Redesigning a minibinder for a Bacillaceae carbonic anhydrase

A tyrosine sits on a surface helix of this carbonic anhydrase from Bacillaceae, offering both a ring to pack against and a hydroxyl for hydrogen bonding. Around it lie a phenylalanine, an isoleucine and several charged side chains. This patch is the target site for a 71-residue minibinder.

Target sequence: MQDTELRNKNKDFIRKMKENDPTFFDELKKGQNPDYFILSCSDSRVSPSIITQMPLGRMFVHRNIANQVVNEDESFSASLYYAIKYLKVTKIIINGHTDCGGVKAASLMNDDNELQDWIIQVRTSLPHKNRLSEFSLDELTRYNIIKQIERIKEHRIYKLYGANIDVIGCLFHIESGELEIVNP

Starting binder sequence: HRRRRRDPSAADINAMLQALARRRSDESPDEFFAQLLKFVNAVSSSSSLSSEDRDELIIRALLLYREFARQ

A model of the two together, with the target as the first chain:
Amino acid sequence: MQDTELRNKNKDFIRKMKENDPTFFDELKKGQNPDYFILSCSDSRVSPSIITQMPLGRMFVHRNIANQVVNEDESFSASLYYAIKYLKVTKIIINGHTDCGGVKAASLMNDDNELQDWIIQVRTSLPHKNRLSEFSLDELTRYNIIKQIERIKEHRIYKLYGANIDVIGCLFHIESGELEIVNP
Amino acid sequence: HRRRRRDPSAADINAMLQALARRRSDESPDEFFAQLLKFVNAVSSSSSLSSEDRDELIIRALLLYREFARQ
């Protein structure tokens, strides 16, 4: 017996794509030409191509918890460079979402043993600890998205190779499915 | 350094904030939101702002958005 859910869902995907366009995979194998580079949270509810209904090949995607731009993150930096230099994307999207667990974890001020190195990094994207109680989780998430836009624009790769590329901030609303533009 | 078109000065940003503070009751929500987003973009793009000033201005933007959402 074959492995079940993953393979069955993939077979359904292939069938639906071929029914819609029999040449879809022949064209896809010729290469990629995305318009967008997307930094999105890893949250299972916010897969970029699914929530936007973008066809395969339109988005070059990097994901991490709470959609962070970190200068010393070699994986992010390589993705950004490849997207700008080789793929020549025309837009960079920072895609956060409501009910973000990484932002929530970073907003919790606990003196004891609660922070992993990544959550500490996420905290640097939030208001100072003495201001956190003034804001809801969704307000902190908006702050975080704005901070990532700032950090993209200060990133060495962006400044050297992509300074004319628009950086757009988006907030995906888990509660409704709406994709809101935070920074056009 | 001399600022470029995509590097707004502190004075430019302060003027945007003052314009938002003078919001008129007959201004459409779309017009206000568009001006708020321009302010956010200017704050995130400026090389002349200290980190502390930038953070405070982002907080000001959150508070403006909160006021907008209450209407």
């Amino acid at each position: 017996m074959q492995d079940t859910e993953l393979r069955n869902k993939n077979k359904d995907f292939i069938r639906k794509m071929k029914e819609n366009d029999p040449t879809f995979f022949d064209e896809l194998k010729k290469g990629q030409n995305p318009d967008y580079f997307i930094l999105s949270c890893s949250d299972s509810r916010v897969s970029p191509s699914i929530i936007t209904q973008m066809p395969l090949g339109r988005m070059f995607v990097h994901r991490n918890i709470a959609n962070q731009v970190v200068n010393e993150d070699e994986s992010f930096s390589a993705s950004l460079y490849y997207a700008i230099k080789y793929l020549k994307v025309t837009k960079i999207i920072i895609n956060g979402h409501t009910d973000c667990g990484g932002v929530k974890a970073a907003s919790l001020m606990n003196d004891d043993n609660e922070l992993q190195d990544w959550i500490i990094q996420v905290r640097t994207s939030l208001p100072h600890k003495n201001r956190l109680s003034e804001f809801s989780l969704d307000e902190l998430t908006r702050y975080n998205i704005i901070k990532q836009i700032e950090r993209i624009k200060e990133h060495r790769i962006y400044k050297l190779y992509g300074a004319n590329i628009d950086v757009i901030g988006c907030l995906f609303h888990i509660e409704s499915g709406e994709l809101e533009i935070v920074n056009p | 350094h001399r600022r470029r078109r995509r590097d707004p000065s502190a004075a430019d940003i302060n003027a945007m904030l003052q314009a938002l503070a003078r919001r008129r009751s007959d201004e459409s929500p779309d017009e206000f939101f568009a001006q708020l987003l321009k302010f956010v973009n200017a704050v995130s793009s400026s090389s002349s702002l200290s980190s502390e000033d930038r953070d405070e201005l982002i907080i000001r933007a959150l508070l403006l958005y909160r006021e907008f959402a209450r209407q």

Every structure and every effect on binding described here is a computational prediction, and none is measured. Each candidate is made from the best design so far, called the parent, and compared with it.

The tyrosine is the target's Y143. At the start, I58, I59 and L62 on binder helix 3 cover it and its neighbors F135 and I146. On the same helix, R54, D55, E56 and R66 form salt bridges with target E150, K147, R131 and E139, respectively. Binder helix 2 runs alongside, reaching target K153 and the end of the target chain.

The first candidate combines L37M, S44Y and L63D. I'd call it a heavy loser for predicted binding. In the parent's helix 2, L37 rests against target V182 and P184, and S44 against E150, while L63 on helix 3 grazes target F135. The candidate cannot be placed reliably on the target, so there are no new contacts to read. Tyrosine may be too bulky at position 44, and aspartate is a poor neighbor for a phenyl ring, but the changes cannot be judged separately.

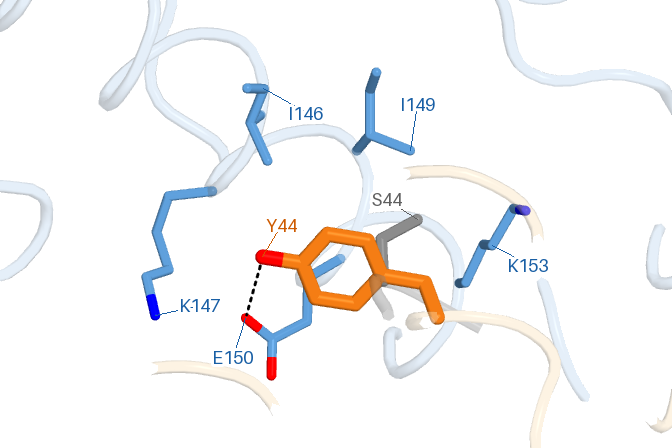
Binder change S44Y, with the old side chain in gray, the new one in orange, and target I146, K147, I149, E150 and K153 in blue. Each close-up shows one of several predicted models, with close polar atoms joined by dashes; some don't hold up in repeat predictions, and the text doesn't count them.

Applied to the parent, S44E with E56F is predicted to disfavor binding strongly. Again no dependable pose emerges. Glutamate at 44 would bring a negative charge up to target E150, and phenylalanine at 56 cannot keep the salt bridge to target R131. Either could account for the loss.

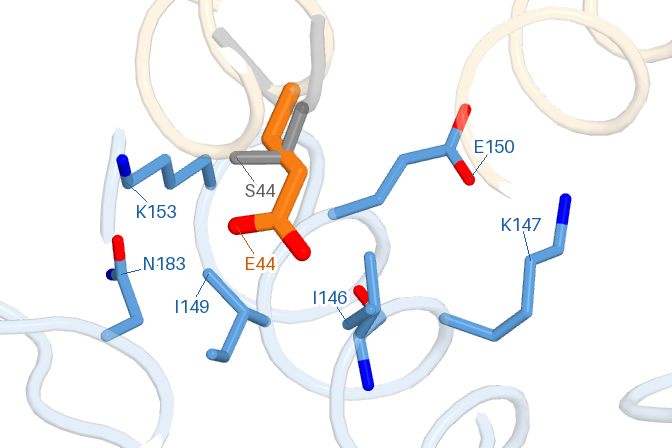
S44E laid onto the parent's pose, near target I146, E150, K153 and N183.

Computed against the parent, the combination of V40I, L62I and Y65Q comes out positive for binding. On helix 2, the larger I40 keeps valine's contact with target I146 and also reaches N183. On helix 3, I62 stays on target F135 and Y143 while exchanging R142 for E139. Q65 only brushes target R142 and E180, to which the tyrosine was hydrogen bonded, and the binder's R6 loses its bonds to target Y158 and the A163 backbone. Better packing may outweigh these losses, though no single change can take the credit. All three are carried forward.

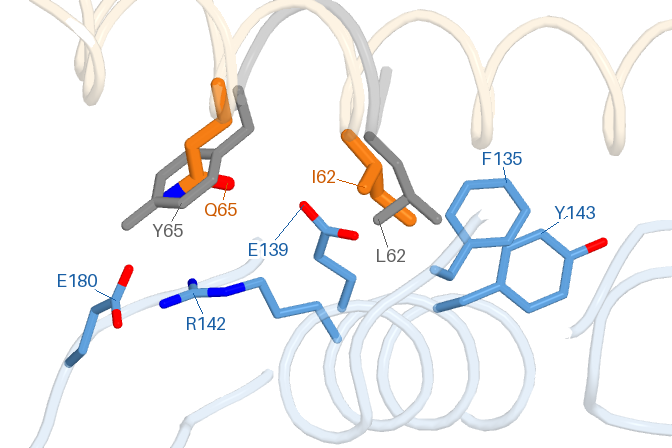
L62I and Y65Q beside target F135, E139, R142, Y143 and E180.

Next come D26G and S45T, which I'd call neutral for predicted binding. Position 26 lies in a binder loop and has no lasting contact with the target as either residue. At 45 on helix 2, serine and threonine alike just touch target K153. The parent is kept.

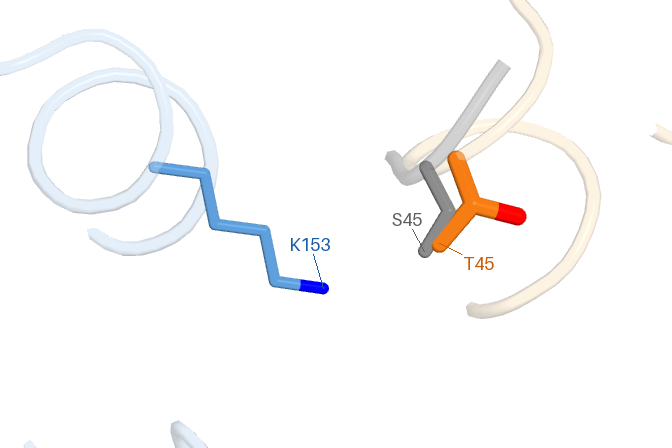
S45T beside target K153.

Applied alone to the parent, R66F strongly disfavors modelled binding. The arginine on helix 3 forms a salt bridge with target E139 and a hydrogen bond to the backbone of E134. Phenylalanine can do neither, and the candidate has no reliable placement. Because nothing else changes, the loss belongs to this position, and it suggests that these polar contacts anchor the end of the helix.

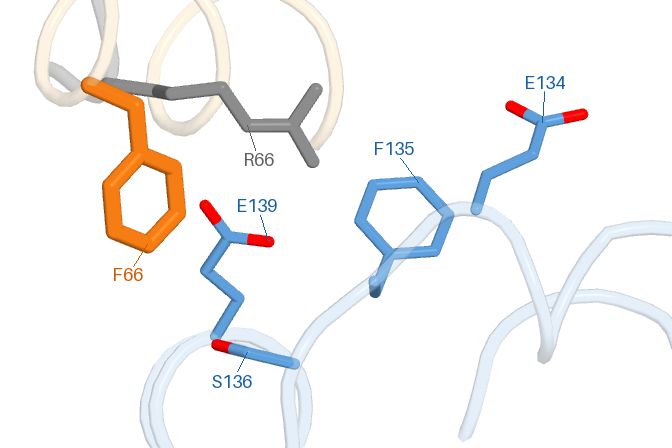
R66F laid onto the parent's pose, with target E134, F135, S136 and E139.

For N41S, the computed outcome is flat for binding. The parent's asparagine on helix 2 lightly touches target K153, N183 and P184. The shorter serine settles against P184 and hydrogen bonds to its backbone. A new hydrogen bond need not bring a net gain, perhaps because exposed polar groups already bond well to water. The change is not kept.

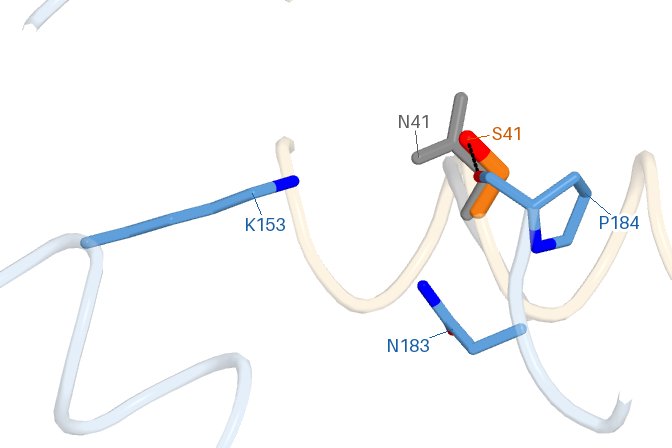
N41S with target K153, N183 and P184.

The next candidate pairs L37M with E56A, and I'd expect it to be a loser for binding by a wide margin. It finds no trustworthy pose. Methionine is more flexible than the leucine lying on target V182 and P184, but still hydrophobic, whereas alanine removes the charge that pairs with target R131. The lost salt bridge is the likelier cause on chemical grounds, although each position has appeared in an earlier large loss and neither is isolated.

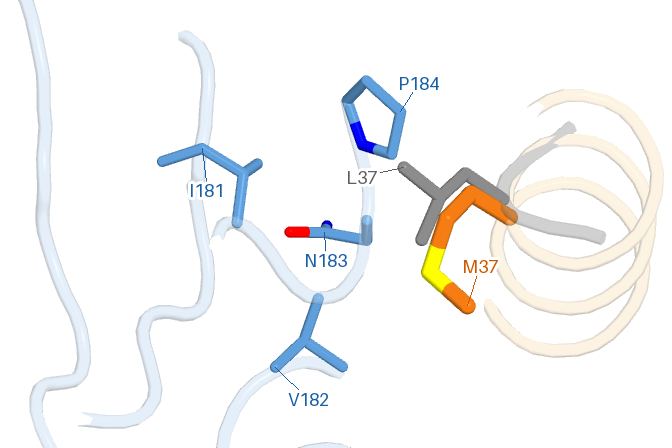
L37M beside target I181, V182, N183 and P184.

Applied to the parent, R54I with D55S disfavors predicted binding. Position 54 only skims target E150 before and after. At 55, serine replaces the salt bridge to target K147 with hydrogen bonds to K147 and Y143, and removes a negative charge near E150. The binder also shifts: its I40 leaves target I146, and its D30 pairs with target R142 while approaching the like charges of E178 and E180. The original side chains may help hold the helices in register.

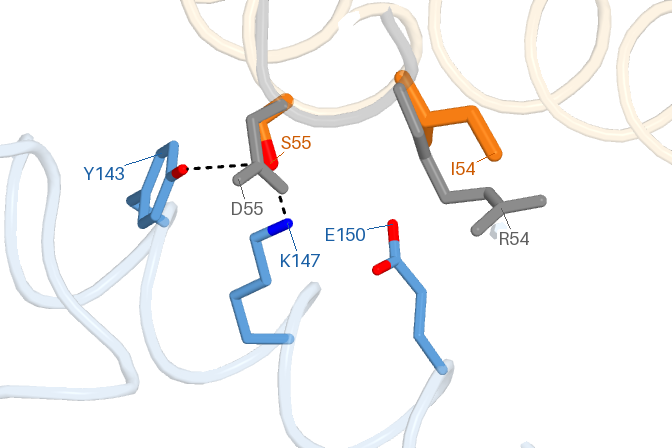
R54I and D55S with target Y143, K147 and E150.

Computed against the parent, R6V, R54F and D55Q together are negative for binding. Loop position 6 makes no persistent contact either way. F54 gains packing against target E150 and P184, but Q55 gives up the salt bridge and scarcely reaches target Y143 and K147. The binder shifts again, with I40 off target I146 and D30 near target R142, E178 and E180. Both shifted candidates lack the D55 charge, which suggests a role for it, but both also replace R54.

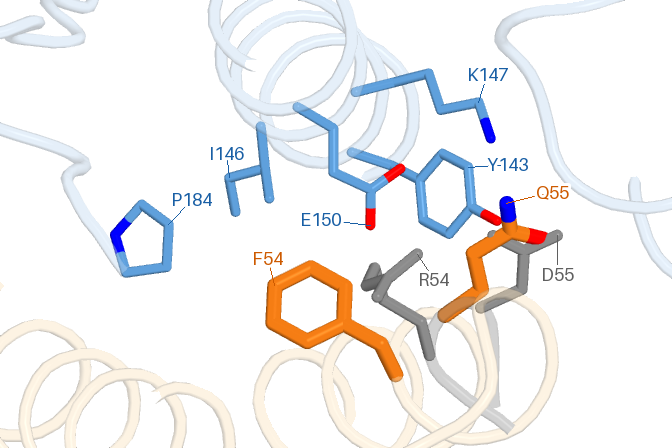
R54F and D55Q with target Y143, I146, K147, E150 and P184.

I'd call I59L, in the middle of helix 3, neutral for modelled binding. Leucine keeps isoleucine's contacts with target F135 and Y143 and trades R131 for P127. Elsewhere, binder S44 gains a hydrogen bond to target E150, and binder L63 meets target F135. The aromatic patch seems to accept either isomer, and the parent keeps I59.

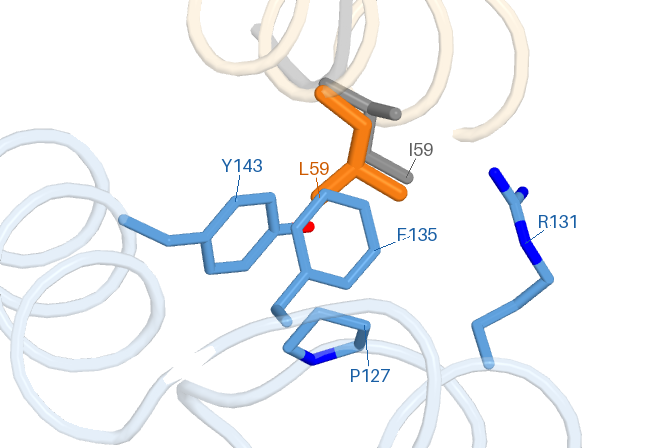
I59L among target P127, R131, F135 and Y143.

Applied to the parent, S44T is predicted to favor binding strongly. The serine on helix 2 makes only glancing contact with target I146, E150, K153 and N183. Threonine fits against I149, E150 and K153 and hydrogen bonds to K153. Binder N41 also gains a bond to that lysine, while I62 moves its packing from target Y143 to R142. Threonine keeps the hydroxyl and adds just a methyl group, plausibly enough to fill a small gap where tyrosine or glutamate would crowd. This candidate becomes the parent.

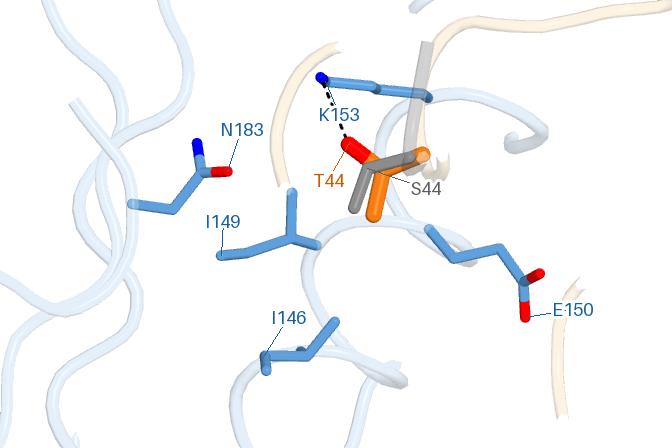
S44T among target I146, I149, E150, K153 and N183.

With D55H, E56I and R66G together, the computed outcome is sharply negative for binding. These changes strip helix 3 of its salt bridges to target K147, R131 and E139, and glycine may also loosen the helix. No credible pose remains. The result agrees with the earlier losses involving these positions, without showing how much each contributes.

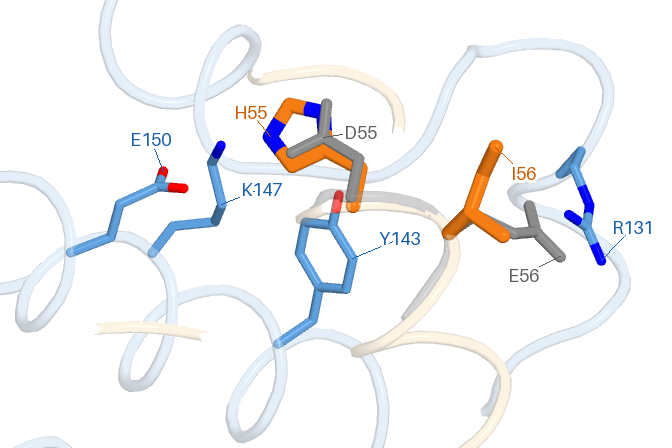
D55H and E56I laid onto the parent's pose, with target R131, Y143, K147 and E150.

Now take N41S with V43I, a pair I'd call a winner for predicted binding. S41 gives up the asparagine's hydrogen bonds with target K153 and N183 and lies against P184. Position 43, also on helix 2, has no steady contact as valine or isoleucine. Its neighbor T44 rearranges, leaving target E150, bonding to N183, and holding K153 through a backbone hydrogen bond in place of the earlier one. Binder I62 returns from target R142 to Y143. Since N41S was neutral in an earlier parent, the gain could come from V43I adjusting the helix, from S41 working with T44, or from both. The two changes are carried forward.

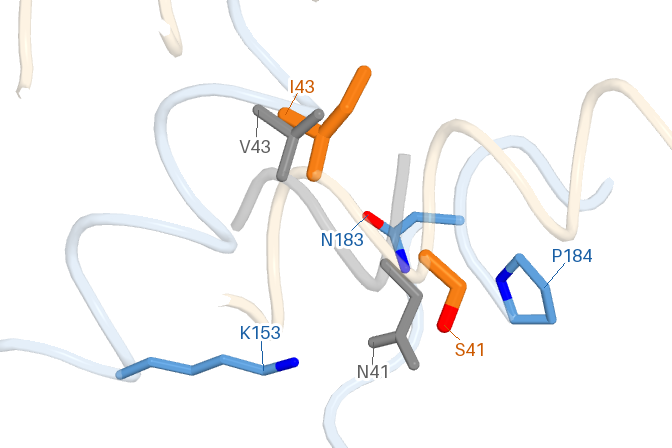
N41S and V43I with target K153, N183 and P184.

Applied to this parent, L37Q is binding-neutral in the prediction. Glutamine loses leucine's packing against target V182, keeps P184, and adds a hydrogen bond to the backbone of I181, while binder S41 slips off P184. The polar contact may roughly repay the lost packing. L37 stays.

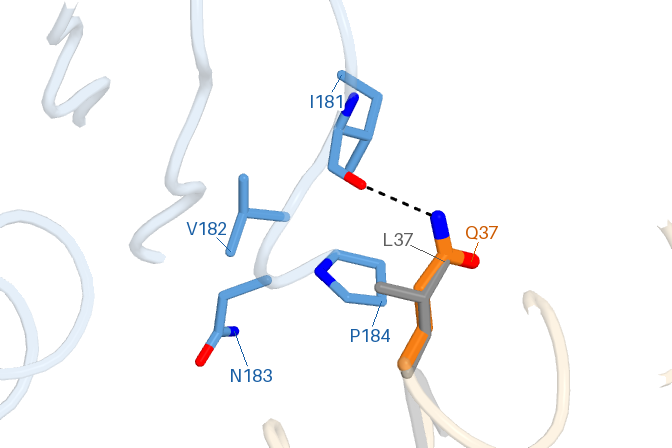
L37Q beside target I181, V182, N183 and P184.

Computed on its own against the parent, S45T is flat for binding. The serine now hydrogen bonds to target K153, and threonine does the same, although binder T44 loses its backbone bond to that lysine. Unlike at position 44, the extra methyl group appears to find nothing to fill, and S45 is retained.

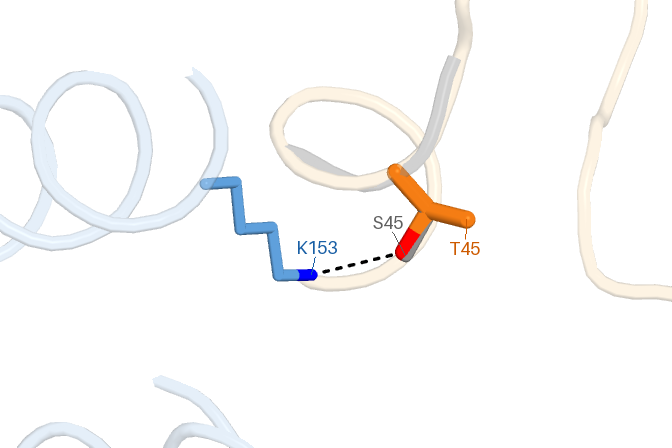
S45T next to target K153.

I'd call R2K with T44E a severe loser for predicted binding. The candidate cannot be positioned with confidence. R2 lies in a binder loop with no stable target contact, and lysine preserves its charge, so suspicion falls on position 44. There a long, charged side chain replaces a compact one nestled against target I149, close to the acidic E150. Both candidates with glutamate here fare badly, though each carries another change.

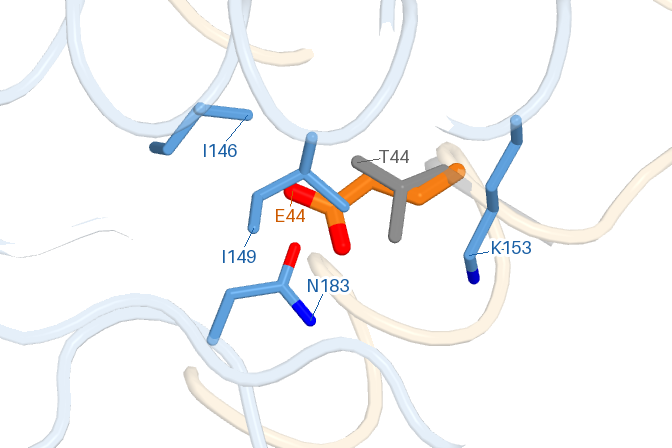
T44E laid onto the parent's pose, with target I146, I149, K153 and N183.

Applied to the parent, R2M, R3I and R54Q are expected to disfavor binding. Loop positions 2 and 3 have no regular contact with the target before or after. In this parent R54 both leans on target E150 and forms a salt bridge with it, and glutamine keeps only the packing. The lost charge pair is the most visible explanation, though an effect of the loop changes cannot be excluded.

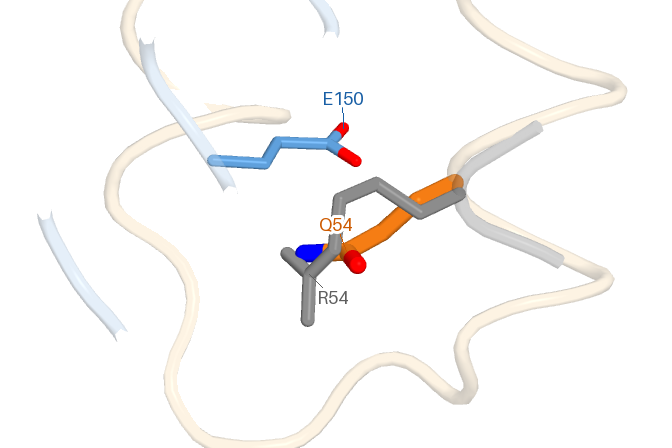
R54Q beside target E150.

The best design overall carries V40I, N41S, V43I, S44T, L62I and Y65Q. Its predicted binding is far better than that of the starting design, and its interface is modelled with confidence.

Final binder sequence: HRRRRRDPSAADINAMLQALARRRSDESPDEFFAQLLKFISAITSSSSLSSEDRDELIIRAILLQREFARQ

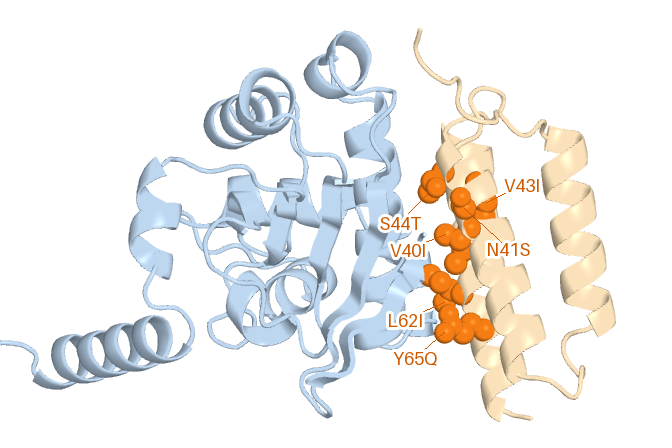
The whole final complex, with the target in pale blue, the binder in pale orange, and side chains that differ from the start as orange spheres.

Against this target, the predictions favor a hydrophobic center bordered by matched charges. Branched aliphatic side chains at binder positions 40, 58, 59 and 62 cover target F135, Y143 and I146, with leucine serving about as well as isoleucine at 59. Around them, positions 54 and 66 present positive charges to target E150 and E139, and positions 55 and 56 present negative charges to target K147 and R131. Every candidate that removes any of these charges is predicted to bind less well, although only R66 is tested alone.

On helix 2, the clearest preference is for threonine at 44, small enough to sit against target I149 and able to hydrogen bond near K153 and N183. Position 45 takes either small hydroxyl side chain, 37 takes leucine or glutamine, and serine at 41 is favored in company with isoleucine at 43. The predictions argue against a bulky or acidic residue at 44, and against trading the salt bridges of helix 3 for uncharged side chains.